Designing a minibinder against a carboxymuconolactone decarboxylase family protein

Target sequence, from a Deltaproteobacteria bacterium: MGRLPDIDETKLSSEQRSIYEQIMRARGHMRGPFAVWLRNAELCANTLKLQEMFASRVKLERRLLELMILVSARLASAQYAWFIHEPNALKFGISPEIIQAIRERRAPEFTRDDERLVYDITTELNTTRSLSEASFQRGMAMFGEQTMVELVSAIGFYSMVAMTLNAFAVSVPGGKETLV

Starting minibinder, 63 residues: MLTKVEKRVVKYILAIAKYDKDNKSSKKFLKIFKENGGDPDDDDASEKLFEFFLADNPFDFFA

The site centred on a helical surface of the target, where nonpolar Phe83, Ile84, Pro87 and Leu90 lay among charged Glu86 and Lys91. Target loops around His29 and Pro173 flanked it. The binder laid its first helix across this surface, with further contacts mainly from its third helix and C-terminal tail.

All structures and outcomes here were computed from models of the complex, not measured. Each trial introduced mutations into the running best binder, initially the starting design.

Trial 1. Lysine 28 to glutamate in the second helix was paired with aspartate 60 to valine in the tail, and the predicted effect was strongly negative. Binder Lys28 had made no steady target contact, while the Asp60 backbone had hydrogen-bonded to target His29. The variant could not be placed confidently on the target, and those sparse contacts did not explain why.

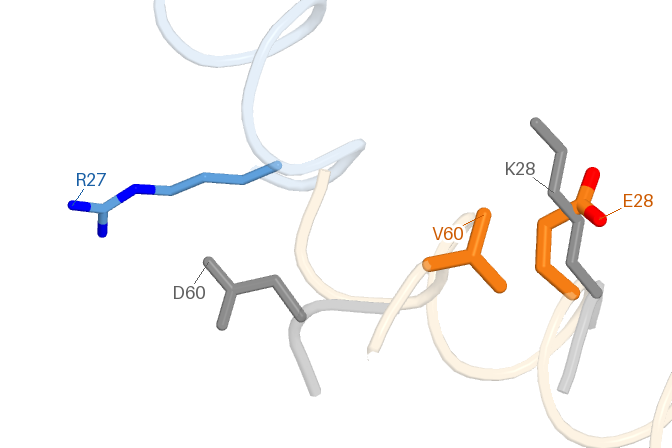
Aspartate 60 to valine and lysine 28 to glutamate, overlaid on the earlier pose, with old side chains gray, new ones orange and target Arg27 blue. These views use one predicted model apiece and draw its polar contacts as dashes; the text goes by what most predictions agree on, which may be fewer bonds.

Trial 2. Tyrosine 12 to threonine in the first helix and phenylalanine 62 to threonine in the tail had a positive predicted effect. Binder Thr12 still packed against target Phe83 and Pro87 but gave up Glu86 and Thr178. Binder residue 62 left target Phe83, Ile84, Pro87 and Asn88 to hydrogen-bond with Gln51 and rest against His85. A small polar side chain may have let the tail settle differently, though neither mutation was tested alone. Both entered the running best.

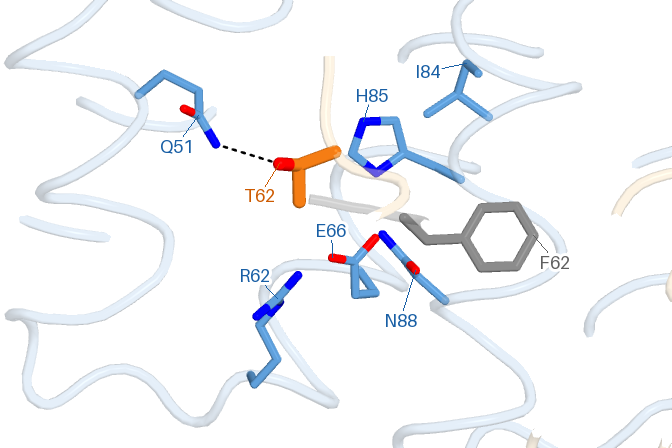
Phenylalanine 62 to threonine, with the old binder overlaid on the new pose, near target Gln51, Ile84, His85 and Asn88.

Trial 3. For aspartate 20 to asparagine, in the loop after the first helix, together with aspartate 60 to valine, the predicted effect was strongly negative. Binder Asp20 had formed a salt bridge with target Arg31, whereas Asp60 by now had no steady partner. Removing that charge pair may have mattered in this background, but no reliable pose emerged to show it.

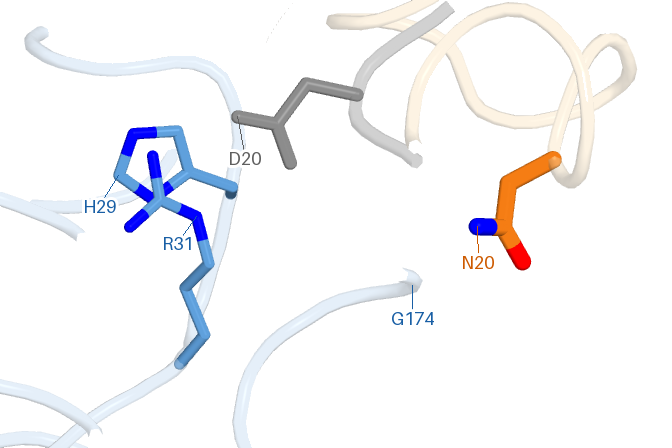
Aspartate 20 to asparagine, overlaid on the earlier pose, beside target His29, Arg31 and Gly174.

Trial 4. Isoleucine 16 to phenylalanine in the first helix and threonine 62 to tyrosine produced a large negative predicted effect. Binder Phe16 kept target Phe83 and Ile84 and also reached Arg31. Binder Tyr62, however, lost the hydrogen bond to target Gln51 and only grazed the surface, while neighbouring Ala63 left target Pro33. The bulky ring plausibly unseated the end of the tail.

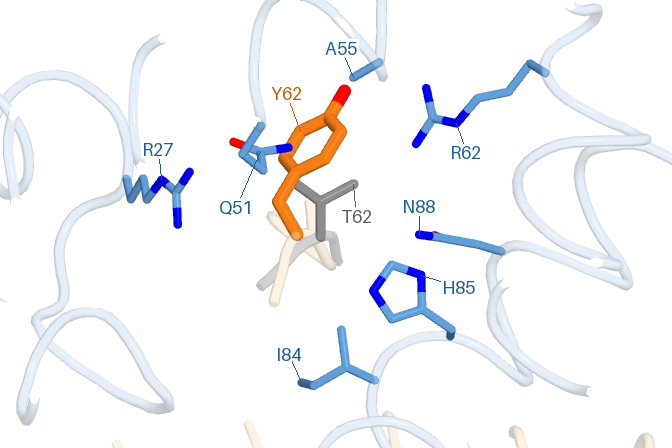
Threonine 62 to tyrosine among target Arg27, Gln51, Ile84 and His85.

Trial 5. Valine 5 to isoleucine in the first helix came with aspartate 20 to asparagine. The predicted effect was strongly negative, and the model gave no dependable placement. Binder Val5 had nestled among target Leu90, Pro96, Ile99 and Gln100. Crowding there, loss of the salt bridge to target Arg31, or both could have contributed.

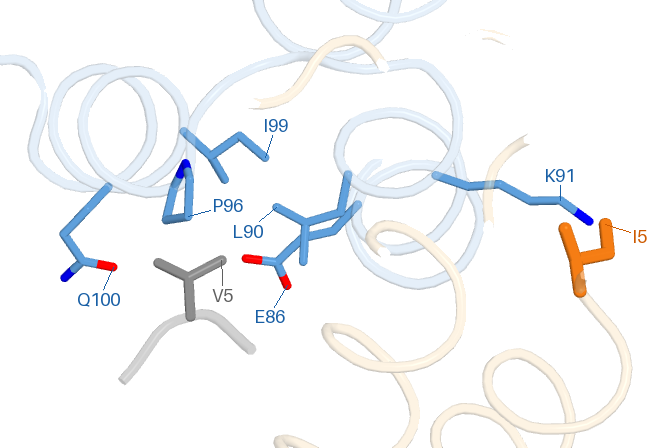
Valine 5 to isoleucine, overlaid on the earlier pose, among target Leu90, Pro96, Ile99 and Gln100.

Trial 6. Threonine 12 to valine was combined with asparagine 57 to tryptophan, phenylalanine 61 to histidine and threonine 62 to asparagine in the tail, with a sharply negative predicted effect. Binder Thr12 and Phe61 had covered the patch around target Pro87, while binder Asn57 and Thr62 had hydrogen-bonded to target Lys91 and Gln51, respectively. With so much altered and the new pose uncertain, no single cause could be identified.

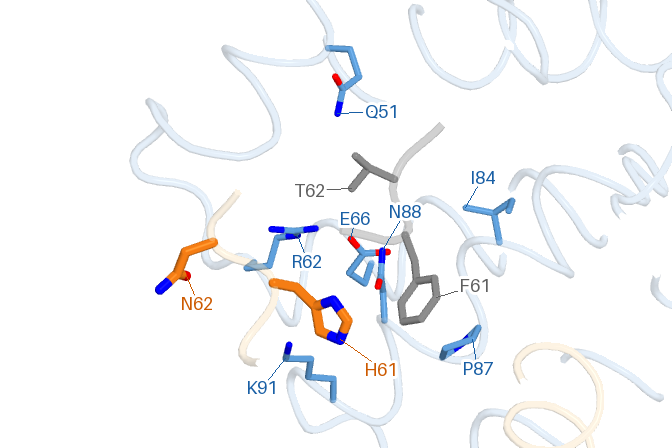
Threonine 62 to asparagine and phenylalanine 61 to histidine, overlaid on the earlier pose, near target Gln51, Ile84, Pro87 and Asn88.

Trial 7. Aspartate 20 to asparagine, alanine 45 to valine, proline 58 to aspartate and phenylalanine 61 to leucine together had a positive predicted effect. Binder Asn20 traded the salt bridge with target Arg31 for a hydrogen bond to the target's Arg27 backbone. Binder Leu61 lost the ring's packing but bonded through its backbone to target Asn88. Neither Val45 in the binder's third helix nor Asp58 in its tail touched the target steadily. Asn20 had appeared in two rejected variants, so its value probably depended on the accompanying mutations. All four were carried forward.

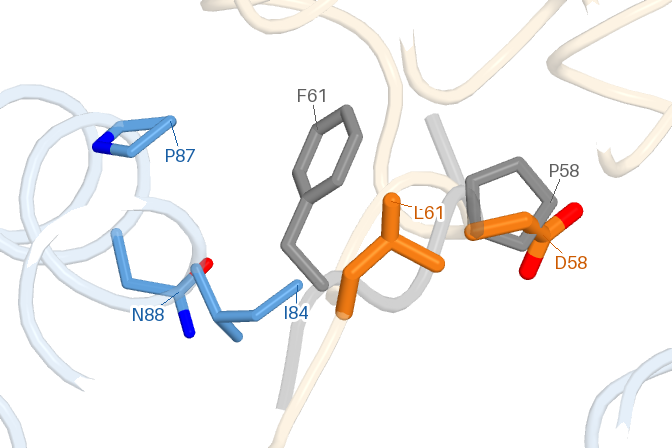
Phenylalanine 61 to leucine and proline 58 to aspartate, with target Ile84, Pro87 and Asn88.

Trial 8. The first helix received glutamate 6 to aspartate, valine 9 to leucine and alanine 15 to serine, and the tail phenylalanine 59 to lysine. The predicted effect was strongly negative. Binder Glu6 had touched target Pro96, and binder Val9 had sat against target Glu86, Pro87 and Leu90, while the other two made only glancing contact. Leucine may have been too large at position 9, but the complex was too uncertain to confirm this.

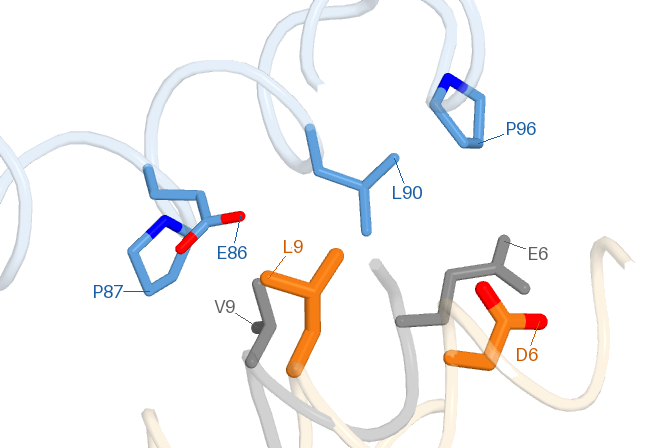
Valine 9 to leucine and glutamate 6 to aspartate, facing target Glu86, Pro87, Leu90 and Pro96.

Trial 9. With isoleucine 16 to tyrosine and aspartate 60 to valine, the predicted effect was positive. Binder Tyr16 covered target Ile84 as well as Phe83. Binder residue 60 gave up a salt bridge it had acquired with target Arg62 and packed against Lys91 and Phe92, whose aliphatic stem and ring suit a nonpolar partner. Further along, binder Leu61 gained target Ile84, and binder Thr62 gained target Arg27 and His29. The tail inherited from trial 7 may have accommodated valine better than earlier versions had. Both mutations joined the running best.

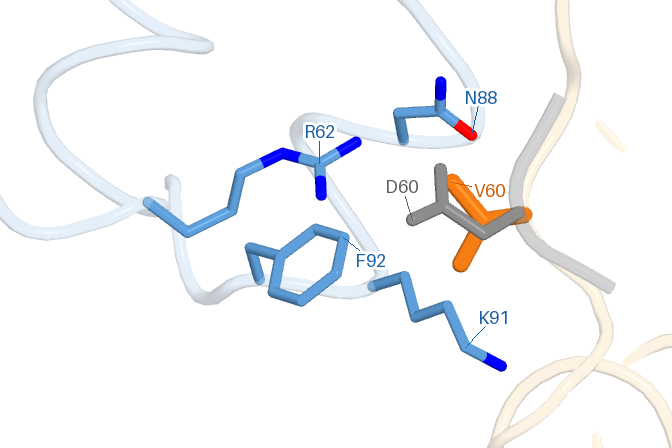
Aspartate 60 to valine beside target Arg62, Asn88, Lys91 and Phe92.

Trial 10. Valine 10 to alanine in the first helix and aspartate 56 to asparagine in the tail gave a large negative predicted effect. The contacts did not account for it: binder residue 10 had no steady target partner in either form, and residue 56 kept its backbone hydrogen bond to target Lys91. One possibility is that alanine weakened the binder's internal packing.

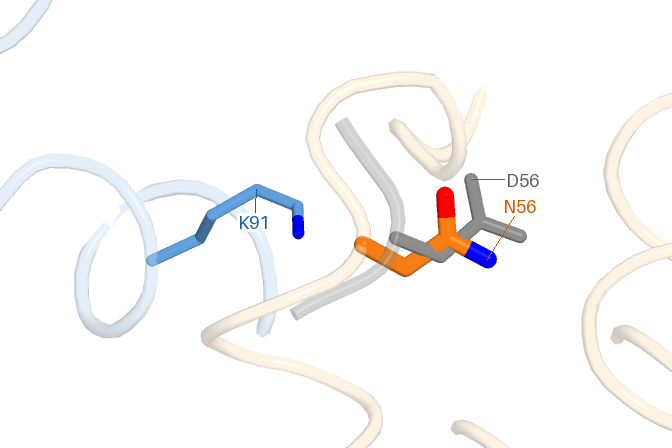
Aspartate 56 to asparagine next to target Lys91.

Trial 11. Alanine 15 to glutamate and alanine 63 to phenylalanine were about neutral in predicted effect. Binder residue 15 stayed against target Phe83. The binder's terminal Phe63 reached beyond target Pro33 into a largely hydrophobic pocket that included Phe34, Tyr80, Ile84, Tyr158 and Val161. Although a ring suits such surroundings, the extra packing brought the pair no net gain, and the running best stood.

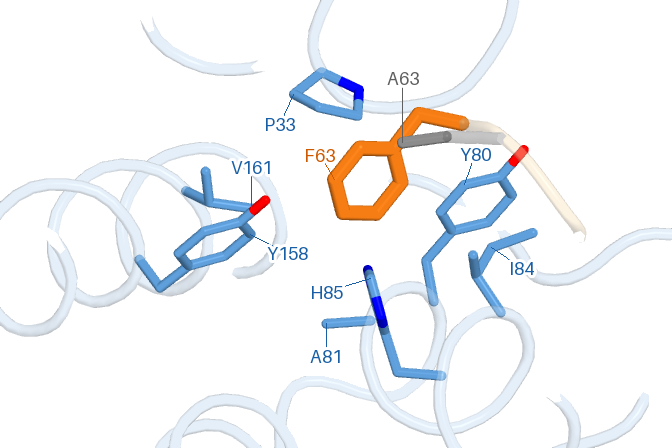
Alanine 63 to phenylalanine among target Pro33, Tyr80, Ile84, Tyr158 and Val161.

Trial 12. Phenylalanine 50 to asparagine in the third helix accompanied leucine 61 to phenylalanine, and the predicted effect was strongly negative. Binder Asn50 lost target Leu90, while binder Phe61 kept its backbone bond to target Asn88 but no longer packed against Ile84 and Pro87. Other binder contacts with target Leu90 and Pro87 also disappeared, suggesting that the hydrophobic centre of the interface had loosened.

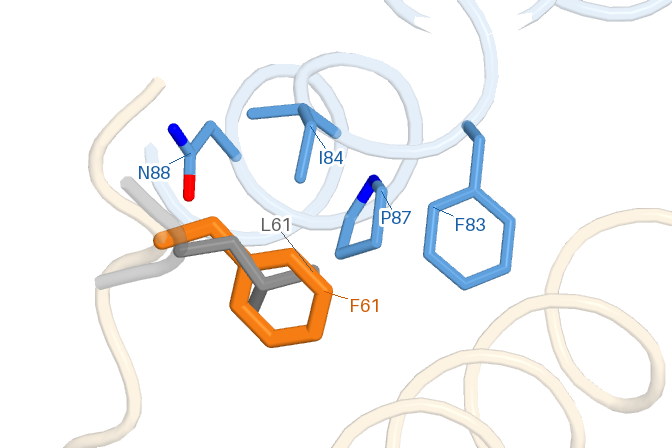
Leucine 61 to phenylalanine near target Phe83, Ile84, Pro87 and Asn88.

Trial 13. Lysine 11 to serine in the first helix, with alanine 63 to phenylalanine, left the prediction essentially unchanged. Binder Ser11 hydrogen-bonded to target Lys176, where the original lysine had lacked a steady partner, and binder Phe63 again filled the pocket beside target Pro33. Once more, added contacts did not yield a better design, and neither mutation was kept.

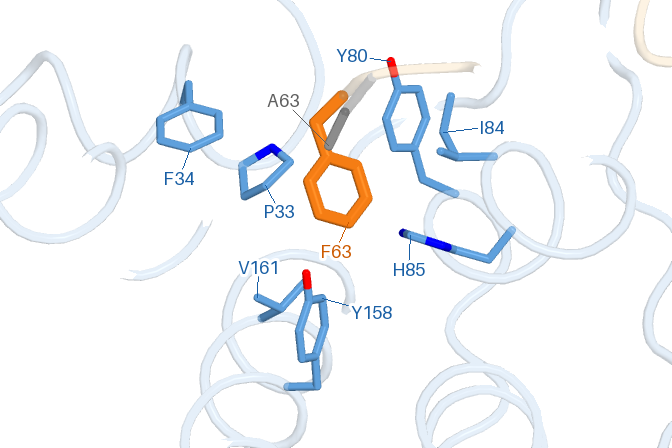
Alanine 63 to phenylalanine with target Pro33, Phe34, Tyr80, His85 and Tyr158.

Trial 14. Tyrosine 19 to alanine, at the end of the first helix, and aspartate 56 to asparagine had a neutral predicted effect and were not retained. Binder Ala19 kept target Pro173, lost Gly174 and made a backbone hydrogen bond to Arg31. Binder Asn56 still bonded to target Lys91. Its tolerance here pointed to valine 10 to alanine as the likelier problem in trial 10.

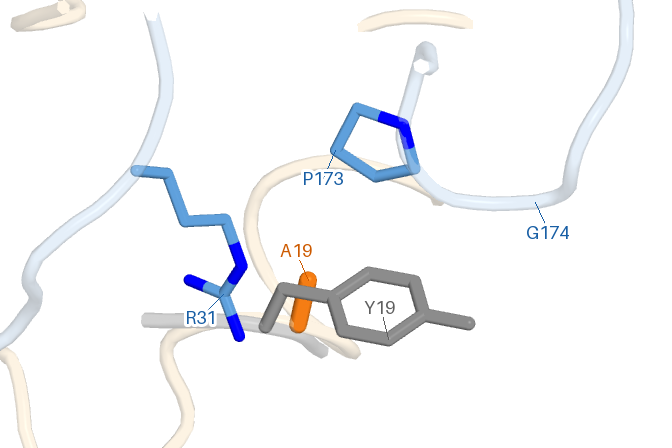
Tyrosine 19 to alanine beside target Arg31, Pro173 and Gly174.

Trial 15. When alanine 15 to glutamate was joined with tyrosine 19 to alanine, the predicted effect was again neutral. Binder Glu15 touched target Phe83 as alanine had, and binder Ala19 repeated its contacts with target Arg31 and Pro173. Both positions seemed tolerant of quite different side chains, and the running best stayed in place.

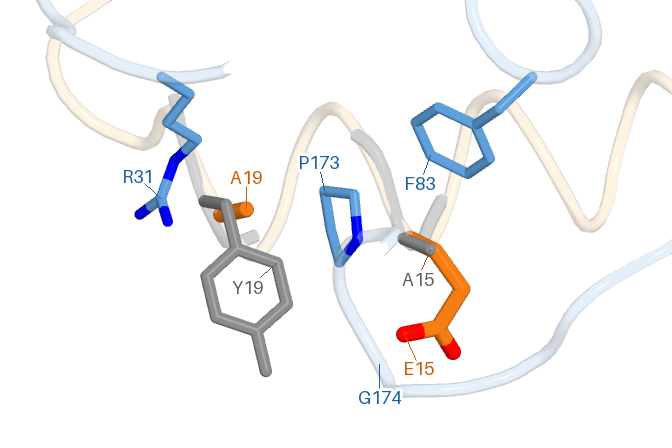
Tyrosine 19 to alanine and alanine 15 to glutamate, with target Arg31, Phe83, Pro173 and Gly174.

Trial 16. Valine 5 to methionine, valine 9 to phenylalanine, phenylalanine 50 to tyrosine and leucine 61 to tryptophan had a strongly negative predicted effect. Binder Met5 lost target Leu90 and Ile99, while binder Phe9 left target Pro87 and reached Pro96 and Ile99. Binder Tyr50 kept target Leu90 and binder Trp61 added target Phe83, but the binder's Thr3 and Glu6 came away from target Pro96. The combined bulk probably displaced the start of the first helix.

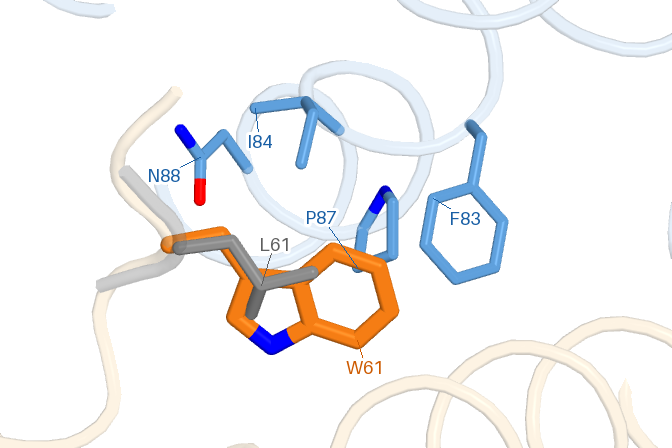
Leucine 61 to tryptophan near target Phe83, Ile84, Pro87 and Asn88.

Trial 17. Lysine 11 to serine and tyrosine 19 to alanine made no appreciable predicted difference. Binder Ser11 and the Ala19 backbone formed hydrogen bonds to target Lys176 and Arg31, respectively, while binder Thr3 and Glu6 lost target Pro96. Gains and losses at the edges of the site may have cancelled, and the running best was unchanged.

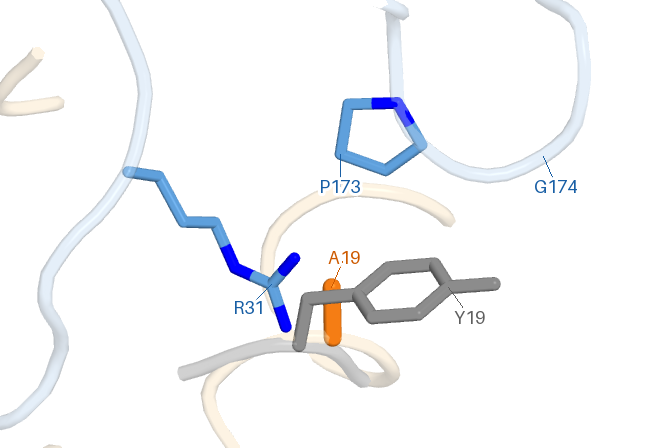
Tyrosine 19 to alanine with target Arg31, Pro173 and Gly174.

The best design overall came from trial 9: MLTKVEKRVVKTILAYAKYNKDNKSSKKFLKIFKENGGDPDDDDVSEKLFEFFLADNDFVLTA

It carried the mutations of trials 2, 7 and 9, which gave it Thr12, Tyr16, Asn20, Val45, Asp58, Val60, Leu61 and Thr62. Their combined predicted effect relative to the start was strongly positive, and the interface was modelled with confidence.

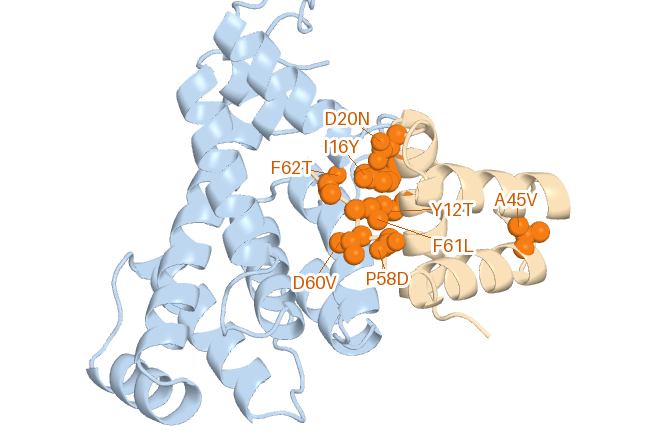
The whole final complex, with the target pale blue, the binder pale orange and side chains that differ from the start as orange spheres.

For this target, the predictions favored a first helix with compact side chains at the centre of the site. Valines at binder positions 5 and 9 covered the surface around target Leu90, threonine at 12 met target Phe83 and Pro87, and tyrosine at 16 lay over target Phe83 and Ile84. Binder Arg8 supplied a salt bridge to target Glu86, and the third helix's Phe50 and Phe53 added aromatic packing against target Leu90, Pro87 and Lys91.

In the binder's loops, the predictions favored modest nonpolar residues at 60 and 61, small hydrogen-bonding residues at 20 and 62, and a tail backbone able to bond with target Asn88 and Lys91. Binder positions 11, 15, 19 and 63 tolerated change without benefit. The predictions went against variants that enlarged binder positions 5 and 9, replaced Phe50 with a small polar residue, trimmed Val10, or returned aromatic rings to 61 or 62. Because every mutation was tried alongside others, these preferences apply most safely to the combinations in which they appeared.